A phenylalanine, set in a β-strand among lysines and tyrosines, is the most distinctive residue of the site examined here. The target was an asymmetrical bis(5'-nucleosyl)-tetraphosphatase from the DPANN group, and the binder an 86-residue miniprotein.

Target sequence: MERSAGMVLFRERNGKREYLLLHYNYKSEYWGLAKGLIEKDESEEDTALRETKEETGLEKIEFVNGFKNKIGYFLKREEKVIYKEVIWFLGKVSDENDGKVSEEHDKLGWFSYEETLKMMKFKKDRSMVVKAEKFLKNK

Starting binder: DKLLEAIKEIYAKKYGDSKKKLHVDREPYMEDGEEVPGIYLIFNGEDEDEDEDAENLTDEELQELIEELREAAKNLGVELEAEIIQ

Computed backbone of the complex, before any changes:
């Protein structure tokens, strides 16, 4: 079982909430969220934070307590059906800068909730932003 | 979609109409920059993750469920393989 962890990242600026999206432009083009494989003996939380720092350069990230969501995936790899899962956390970013992509992505951006829903190609990723927004409004 | 329905039936048979909702749908997965046919599952549904009495499956129960779902997907492999080819 392959396990990954990632984080929905948001910030508050001038009374507006913005979410961070990363742009992938290799064989397919899409906006997504930072995530990566959990390494041996690494916690889910440490993985999410490490991958976020590696992919965005952001360093001032605070977990929002109580938000933790799991998505499972069945996909065909060669002649086998494999199962993967991703654990999603929610992080508040307080860095003054916007962050900087690694070589895996060609750009990043901060977008309003409504903009993220229009830009994100995959429903499973949009669902995490929807859950994040609902969670934050109920706080 | 026969595989989606099989997954829903297996889950319902094991856990019934409890507060343990499952959302499942077909959507490509991104692997090495390519879209690979896949099915995703959101445990506890789409709406919220704060179902306080939602008892998650134990690791053993989850492993058993995953294997059963994997076998169902394998038994319907023609459907999954056809989507990959297309």
């Amino acid at each position: 079982m392959e396990r990954s962890a990632g984080m929905v990242l948001f910030r508050e600026r001038n009374g507006k909430r913005e979410y961070l999206l990363l742009h992938y432009n290799y064989k397919s083009e899409y906006w997504g969220l930072a995530k990566g494989l959990i390494e041996k003996d690494e916690s889910e939380e440490d993985t999410a934070l490490r991958e976020t720092k590696e992919e965005t350069g952001l360093e001032k990230i605070e977990f929002v307590n109580g938000f933790k969501n799991k998505i499972g995936y069945f996909l065909k790899r060669e002649e086998k059906v494999i199962y993967k899962e991703v654990i999603w956390f929610l992080g508040k970013v307080s860095d003054e800068n916007d962050g900087k992509v690694s070589e895996e992505h060609d750009k990043l951006g901060w977008f309003s909730y409504e903009e993220t829903l229009k830009m994100m190609k995959f429903k499973k990723d949009r669902s995490m932003v929807v859950k994040a927004e609902k969670f934050l409004k109920n706080k | 979609d026969k595989l989606l329905e099989a997954i829903k039936e297996i889950y319902a048979k094991k856990y019934g109409d409890s507060k343990k909702k499952l959302h499942v749908d077909r959507e490509p997965y991104m692997e090495d920059g390519e879209e690979v046919p896949g099915i995703y599952l959101i445990f506890n549904g789409e709406d919220e993750d704060e179902d306080e009495d939602a008892e998650n499956l134990t690791d053993e129960e989850l492993q058993e469920l995953i294997e059963e779902l994997r076998e169902a997907a394998k038994n319907l492999g023609v459907e999954l393989e056809a989507e990959i080819i297309q």

The binder's fourth strand paired with the target strand bearing that phenylalanine, Phe74, while a binder loop met the target helix beginning at Lys123. Each mutant was made from the best binder so far, the incumbent, and compared with it. All structures were modelled, and every verdict on binding came from computation rather than measurement.

## Mutant 1

The first mutant was p.Ile42Thr + p.Glu46Lys + p.Ala73Met. Strand residue Ile42 had packed on target Ile71, while Glu46 grazed target Ser127 and Lys131, and Ala73 target Val81. It ranked far worse, with no reliable binding mode. Lost hydrophobic packing or added positive charge near lysines may have been responsible.

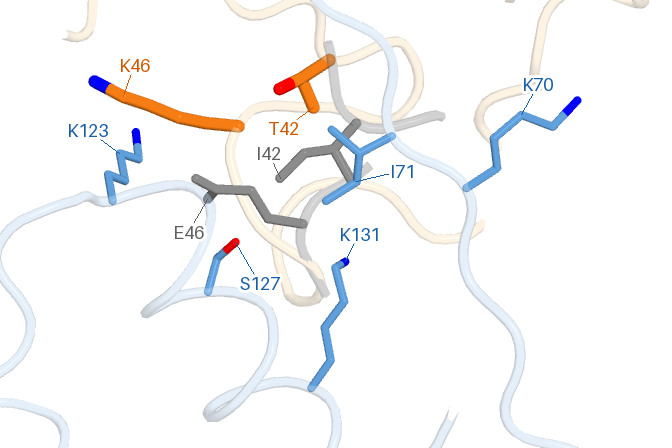
Mutations p.Ile42Thr + p.Glu46Lys near target Ile71, Ser127 and Lys131, with old side chains gray, new ones orange and target residues blue. Only one of the repeated predictions is pictured each time, with dashes for its possible hydrogen bonds; the description keeps to bonds found in a majority of the models.

## Mutant 2

The mutation p.Leu80Ile altered a loop residue resting on target Lys76 and Val81. It came out behind in the prediction. Isoleucine only brushed Lys76, suggesting that its branching fitted this loop less well in the starting background.

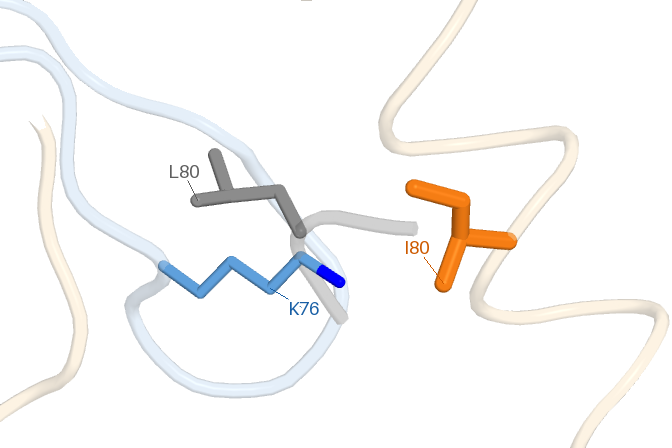
Mutation p.Leu80Ile near target Lys76, with the old binder laid onto the new pose.

## Mutant 3

In the second helix, p.Leu62Tyr replaced a leucine that scarcely reached target Lys70 and Glu85. The mutant ranked better and became the incumbent. Tyrosine packed on target Lys70 and Tyr83 and hydrogen-bonded to Tyr83 and Glu85, so its longer, polar-tipped side chain probably suited this partly charged surface. Binder residues 27–29 also gained backbone hydrogen bonds to target Tyr73.

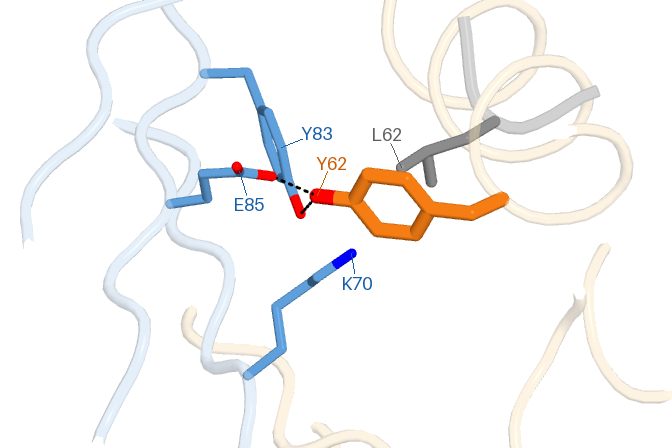
Mutation p.Leu62Tyr beside target Lys70, Tyr83 and Glu85.

## Mutant 4

With p.Gly45Glu, a side chain was added to a loop residue whose backbone hydrogen-bonded to target Lys131. The ranking was essentially unchanged, and the incumbent stayed. Glutamate formed a salt bridge with target Lys123 and binder Asn44 took over the bond to Lys131, but the backbone bonds to target Tyr73 disappeared. Gains and losses perhaps cancelled.

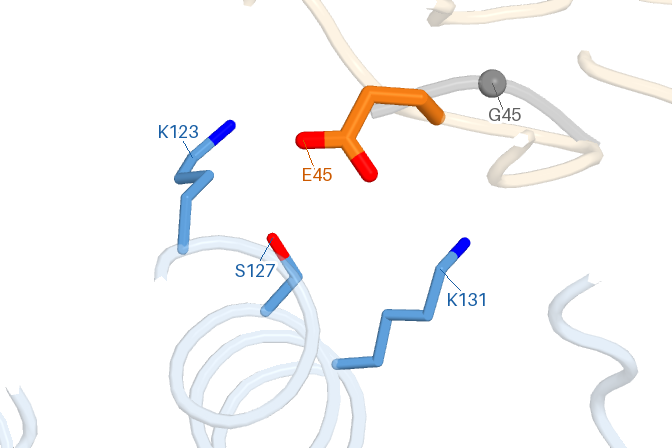
Mutation p.Gly45Glu near target Lys123, Ser127 and Lys131.

## Mutant 5

Next came p.Leu69Ile + p.Leu80Ile + p.Glu83Asn. Helix residue Leu69 had packed on target Phe74, Leu80 now only skimmed target Lys76 and Val81, and Glu83 had no lasting partner. The combination was expected to help and was carried forward. Ile69 stayed on Phe74, Ile80 packed on Phe74 and Val81, and Asn83 brushed target Met1. Fuller hydrophobic cover of Phe74 may have outweighed losing the backbone bonds to target Tyr73. Since p.Leu80Ile alone had ranked worse, its value apparently depended on context.

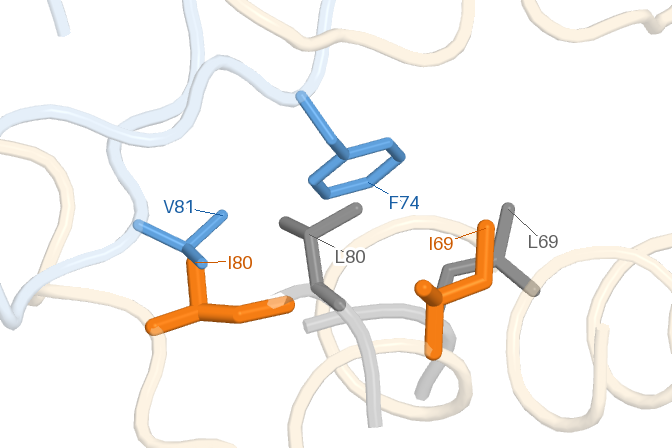
Mutations p.Leu80Ile + p.Leu69Ile around target Phe74 and Val81, with the old binder laid onto the new pose.

## Mutant 6

The mutation p.Glu27Lys reversed a charge in a binder loop. Glu27 had packed on target Phe122 and Lys123, hydrogen-bonded to the backbone of Lys123 and Lys124, and formed a salt bridge with Lys124. This single change ranked far worse and left no credible pose. A carboxylate can accept hydrogen bonds from the free backbone amides at the start of a helix; lysine cannot, and was probably also repelled by the target's lysines.

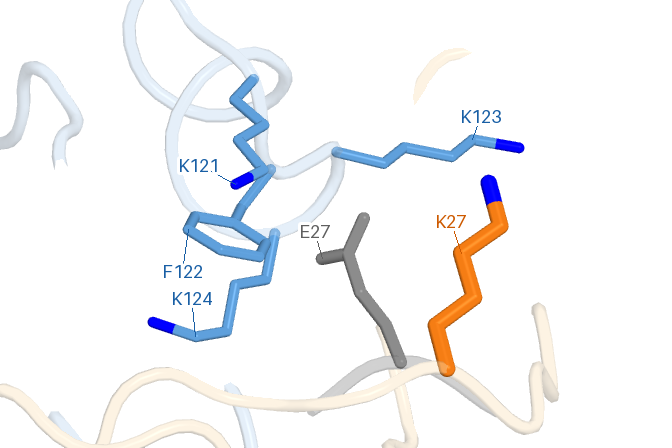
Mutation p.Glu27Lys beside target Phe122, Lys123 and Lys124.

## Mutant 7

This mutant combined p.Glu27Arg + p.Ile39Leu + p.Asp47Glu + p.Asn83Asp. Glu27 had held the start of the target helix, and Ile39 had paired with the backbone of target Phe74. Asp47 and Asn83 lightly touched target Lys134 and Met1, respectively. The prediction put it far behind, without a dependable pose. A positive residue at position 27 was again the likeliest cause.

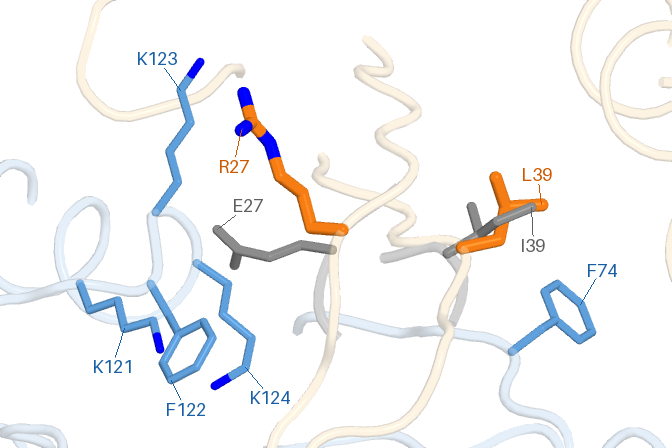
Mutations p.Glu27Arg + p.Ile39Leu near target Phe74, Lys123 and Lys124.

## Mutant 8

Strand positions changed in p.Met30Pro + p.Glu31Lys + p.Ile39Phe. Met30 had packed on target Tyr30 and Phe122, Glu31 had bridged to target Arg77 while lying near target Glu2, and Ile39 had paired with target Phe74. The set was expected to hurt greatly. The binder shifted: Pro30 only grazed target Ser28, Lys31 found no steady partner, and Phe39 lay on target Lys76. Binder Glu27 lost its bonds to the helix backbone. Proline, which lacks an amide hydrogen, may have distorted the strand.

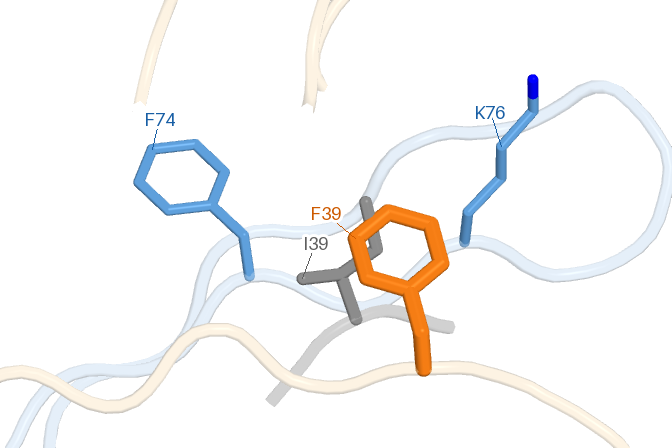
Mutation p.Ile39Phe near target Phe74 and Lys76, with the old binder laid onto the new pose.

## Mutant 9

Tryptophans entered through p.Gly33Trp + p.Val36Trp + p.Tyr40Trp. Gly33 had lain loosely by target Tyr26 and Lys27, and Val36 by target Leu75 and Lys76, whereas Tyr40 packed on target Tyr73 and Lys124. The mutant ranked far worse and could not be placed with confidence. So much bulk may have crowded the interface or strained the binder's fold.

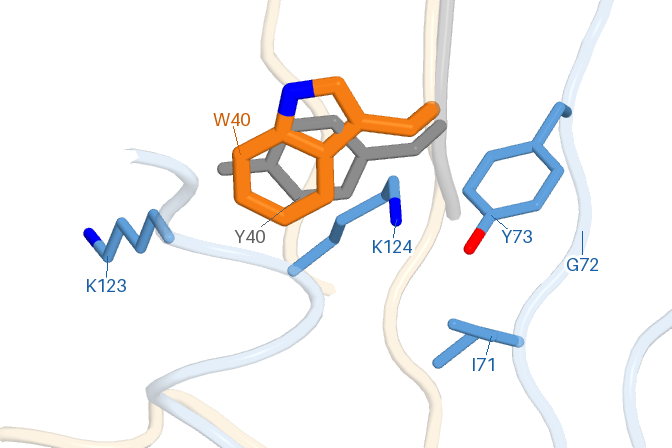
Mutation p.Tyr40Trp near target Tyr73 and Lys124.

## Mutant 10

The mutations p.Tyr29Phe + p.Ile42Val + p.Glu46Gln removed a hydroxyl, a methyl and a charge. Strand residue Tyr29 had packed on target Tyr73, Leu75 and Lys84, hydrogen-bonding to the last. Ile42 had rested on target Ile71, and Glu46 now bridged to target Lys123 and bonded to target Ser127. Together they ranked worse. The new residues kept the packing but lost those polar links, and binder Tyr62 released target Glu85. These small losses plausibly added up.

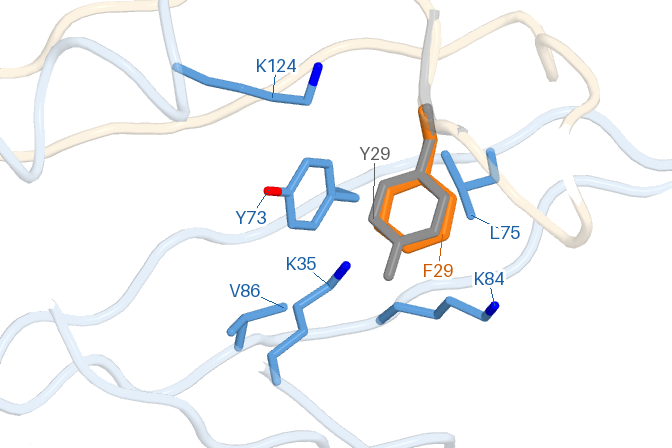
Mutation p.Tyr29Phe among target Tyr73, Leu75 and Lys84.

## Mutant 11

The mutation p.Glu68Asp shortened a helix residue with no stable target contact. It came out about level and was not retained. Aspartate likewise stayed clear of the target, and a new salt bridge between binder Glu50 and target Lys131 made no evident difference.

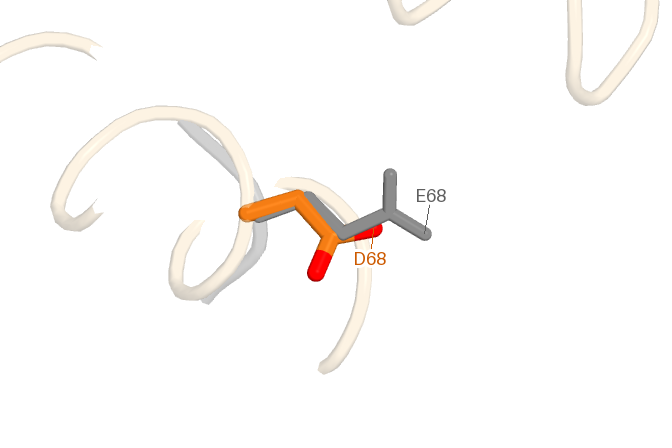
Mutation p.Glu68Asp, with no target residue close enough to be drawn.

## Mutant 12

In p.Glu27Arg + p.Tyr29Val + p.Glu35Ala + p.Val36Arg, Glu27 had gripped target Lys123 and Lys124, and Tyr29 had covered target Tyr73, Leu75 and Lys84. Glu35 and Val36 had only skirted the target, at Ser28 and at Leu75 and Lys76. This mutant fell far behind in the prediction, with no convincing pose. Losing the carboxylate probably sufficed, though the missing aromatic ring may have contributed.

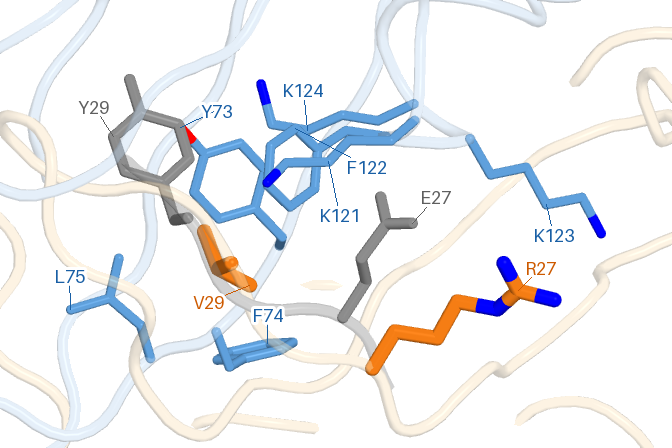
Mutations p.Tyr29Val + p.Glu27Arg near target Tyr73, Leu75, Lys123 and Lys124.

## Mutant 13

The set p.Tyr29Ile + p.Leu41Tyr + p.Ile42Val altered the central strands. Tyr29 had lain against target Tyr73, Leu75 and Lys84, and Ile42 against target Ile71. Leu41 had paired with the backbone of target Gly72 and packed on Phe74. It ranked far worse, and no trustworthy complex emerged. Tyrosine may have been too large beside Phe74, or isoleucine a poor substitute for the ring at position 29.

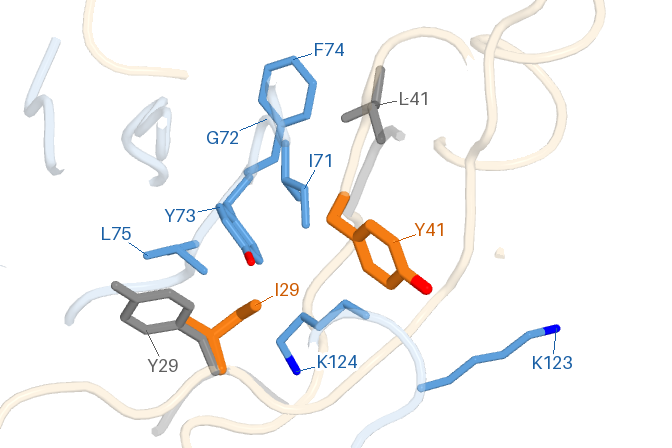
Mutations p.Leu41Tyr + p.Tyr29Ile near target Gly72, Tyr73 and Phe74, with the mutant laid onto the earlier design's pose.

## Mutant 14

The mutant p.Glu27Tyr + p.Ile39Met + p.Ile42Glu + p.Tyr62Gln spanned the interface. On the target, Glu27 had engaged Lys123 and Lys124, Ile39 Phe74, Ile42 Ile71, and Tyr62 Lys70, Tyr83 and Glu85. These changes were expected to hurt severely, and the pose was indeterminate. Removing the helix-binding carboxylate, burying a charge against Ile71 or giving up Tyr62 could each have contributed.

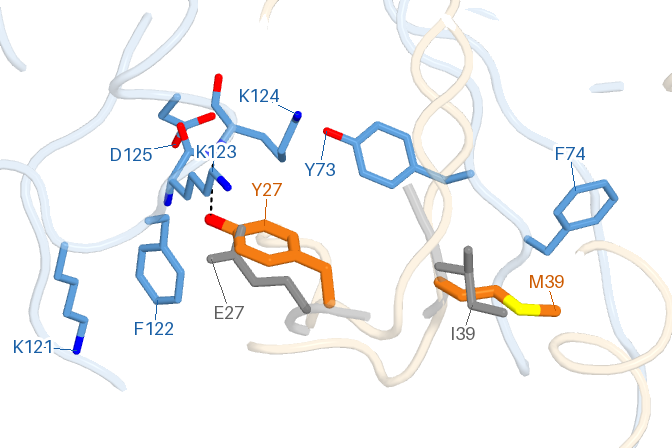
Mutations p.Glu27Tyr + p.Ile39Met near target Phe74, Lys123 and Lys124.

## Mutant 15

With p.Tyr29Trp + p.Glu35Ala + p.Glu52Phe, the ring hydrogen-bonded to target Lys84 was enlarged, and glutamates grazing target Ser28 and Asn138 were replaced. The mutant ranked worse. Trp29 kept the packing and reached target Val86 but lacked the hydrogen bond; Ala35 lost contact, and Phe52 remained marginal. The contacts offered no clear explanation, although the binder now carried less negative charge toward a lysine-rich site.

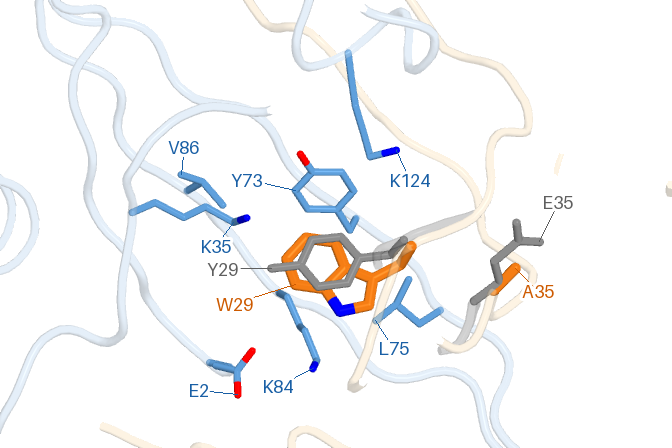
Mutations p.Tyr29Trp + p.Glu35Ala, with target Tyr73, Leu75, Lys84 and Val86.

## Mutant 16

This mutant carried p.His23Tyr + p.Glu31Arg + p.Ile66Leu + p.Val78Ile. Strand residue His23 had scarcely met target Lys123, and Glu31 had sat between target Arg77 and Glu2. Ile66 in the helix had packed on target Tyr83, and Val78 in a loop on target Val81. It came out ahead in the prediction and became the incumbent. Tyr23 packed on Lys123, while Arg31 bridged to Glu2 but lay near Arg77, exchanging one attraction and repulsion for another. Leu66 and Ile78 kept their partners, and binder Tyr29 lost its hydrogen bond to target Lys84. Improved packing was a plausible reason, but no mutation was tested alone.

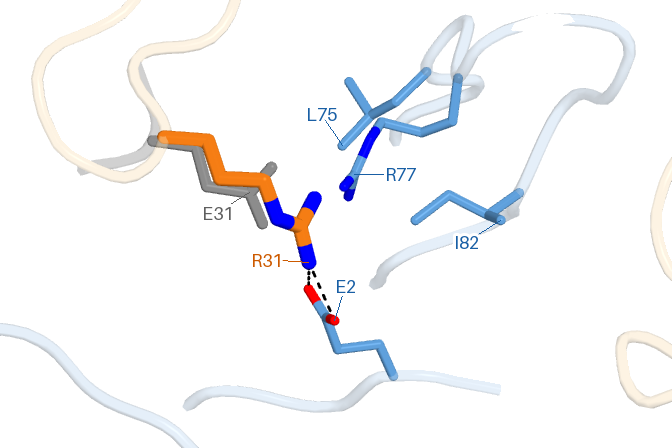
Mutation p.Glu31Arg near target Glu2 and Arg77.

## Mutant 17

In p.Val36Thr + p.Ile42Phe + p.Glu48Leu, Ile42 had packed on target Ile71, while Val36 brushed target Leu75 and Lys76, and Glu48 target Lys134. The mutant ranked far worse. Thr36 remained peripheral and Leu48 made no steady contact. Phe42 still met Ile71, but binder Phe43 lost its backbone pairing and packing with target Lys70, and Gly45 its bond to target Lys131. The larger ring may have pried apart this end of the paired strands.

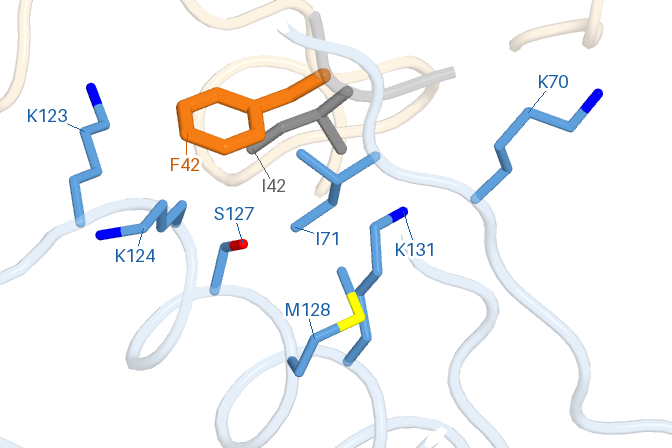
Mutation p.Ile42Phe among target Lys70, Ile71, Met128 and Lys131.

## The resulting design

Mutant 16, which retained the mutations of mutants 3 and 5, was the best overall. It ranked far better than the starting binder, and its interface was predicted with confidence.

Final binder: DKLLEAIKEIYAKKYGDSKKKLYVDREPYMRDGEEVPGIYLIFNGEDEDEDEDAENLTDEEYQELLEEIREAAKNLGIEIEANIIQ

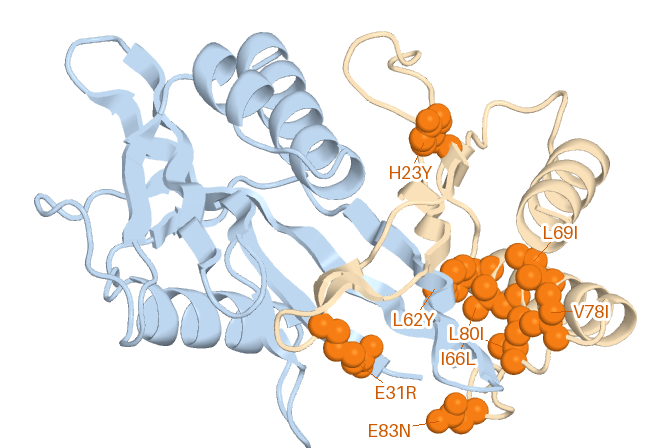
The whole final complex, with the target pale blue, the binder pale orange and side chains differing from the start as orange spheres.

The predictions favored a binder whose residues 39, 41 and 43 paired with the backbone of target Phe74, Gly72 and Lys70. Around that pairing they favored aliphatic side chains: Leu41, Ile69 and Ile80 on target Phe74, and Ile42 on target Ile71. Tyrosines suited binder positions 29 and 40, against target Tyr73, and position 62, which offered both packing and hydrogen bonds near target Tyr83 and Glu85. Glutamate at binder position 27, facing the start of the target helix, was the clearest preference, while position 31 accommodated either charge.

The predictions disfavored replacing Glu27, especially with a positive residue. Proline in the second strand, extra bulk along the fourth and any replacement of Tyr29 or Ile42 also accompanied poorer rankings, though only in combined mutants. An added peripheral salt bridge did not by itself improve predicted binding.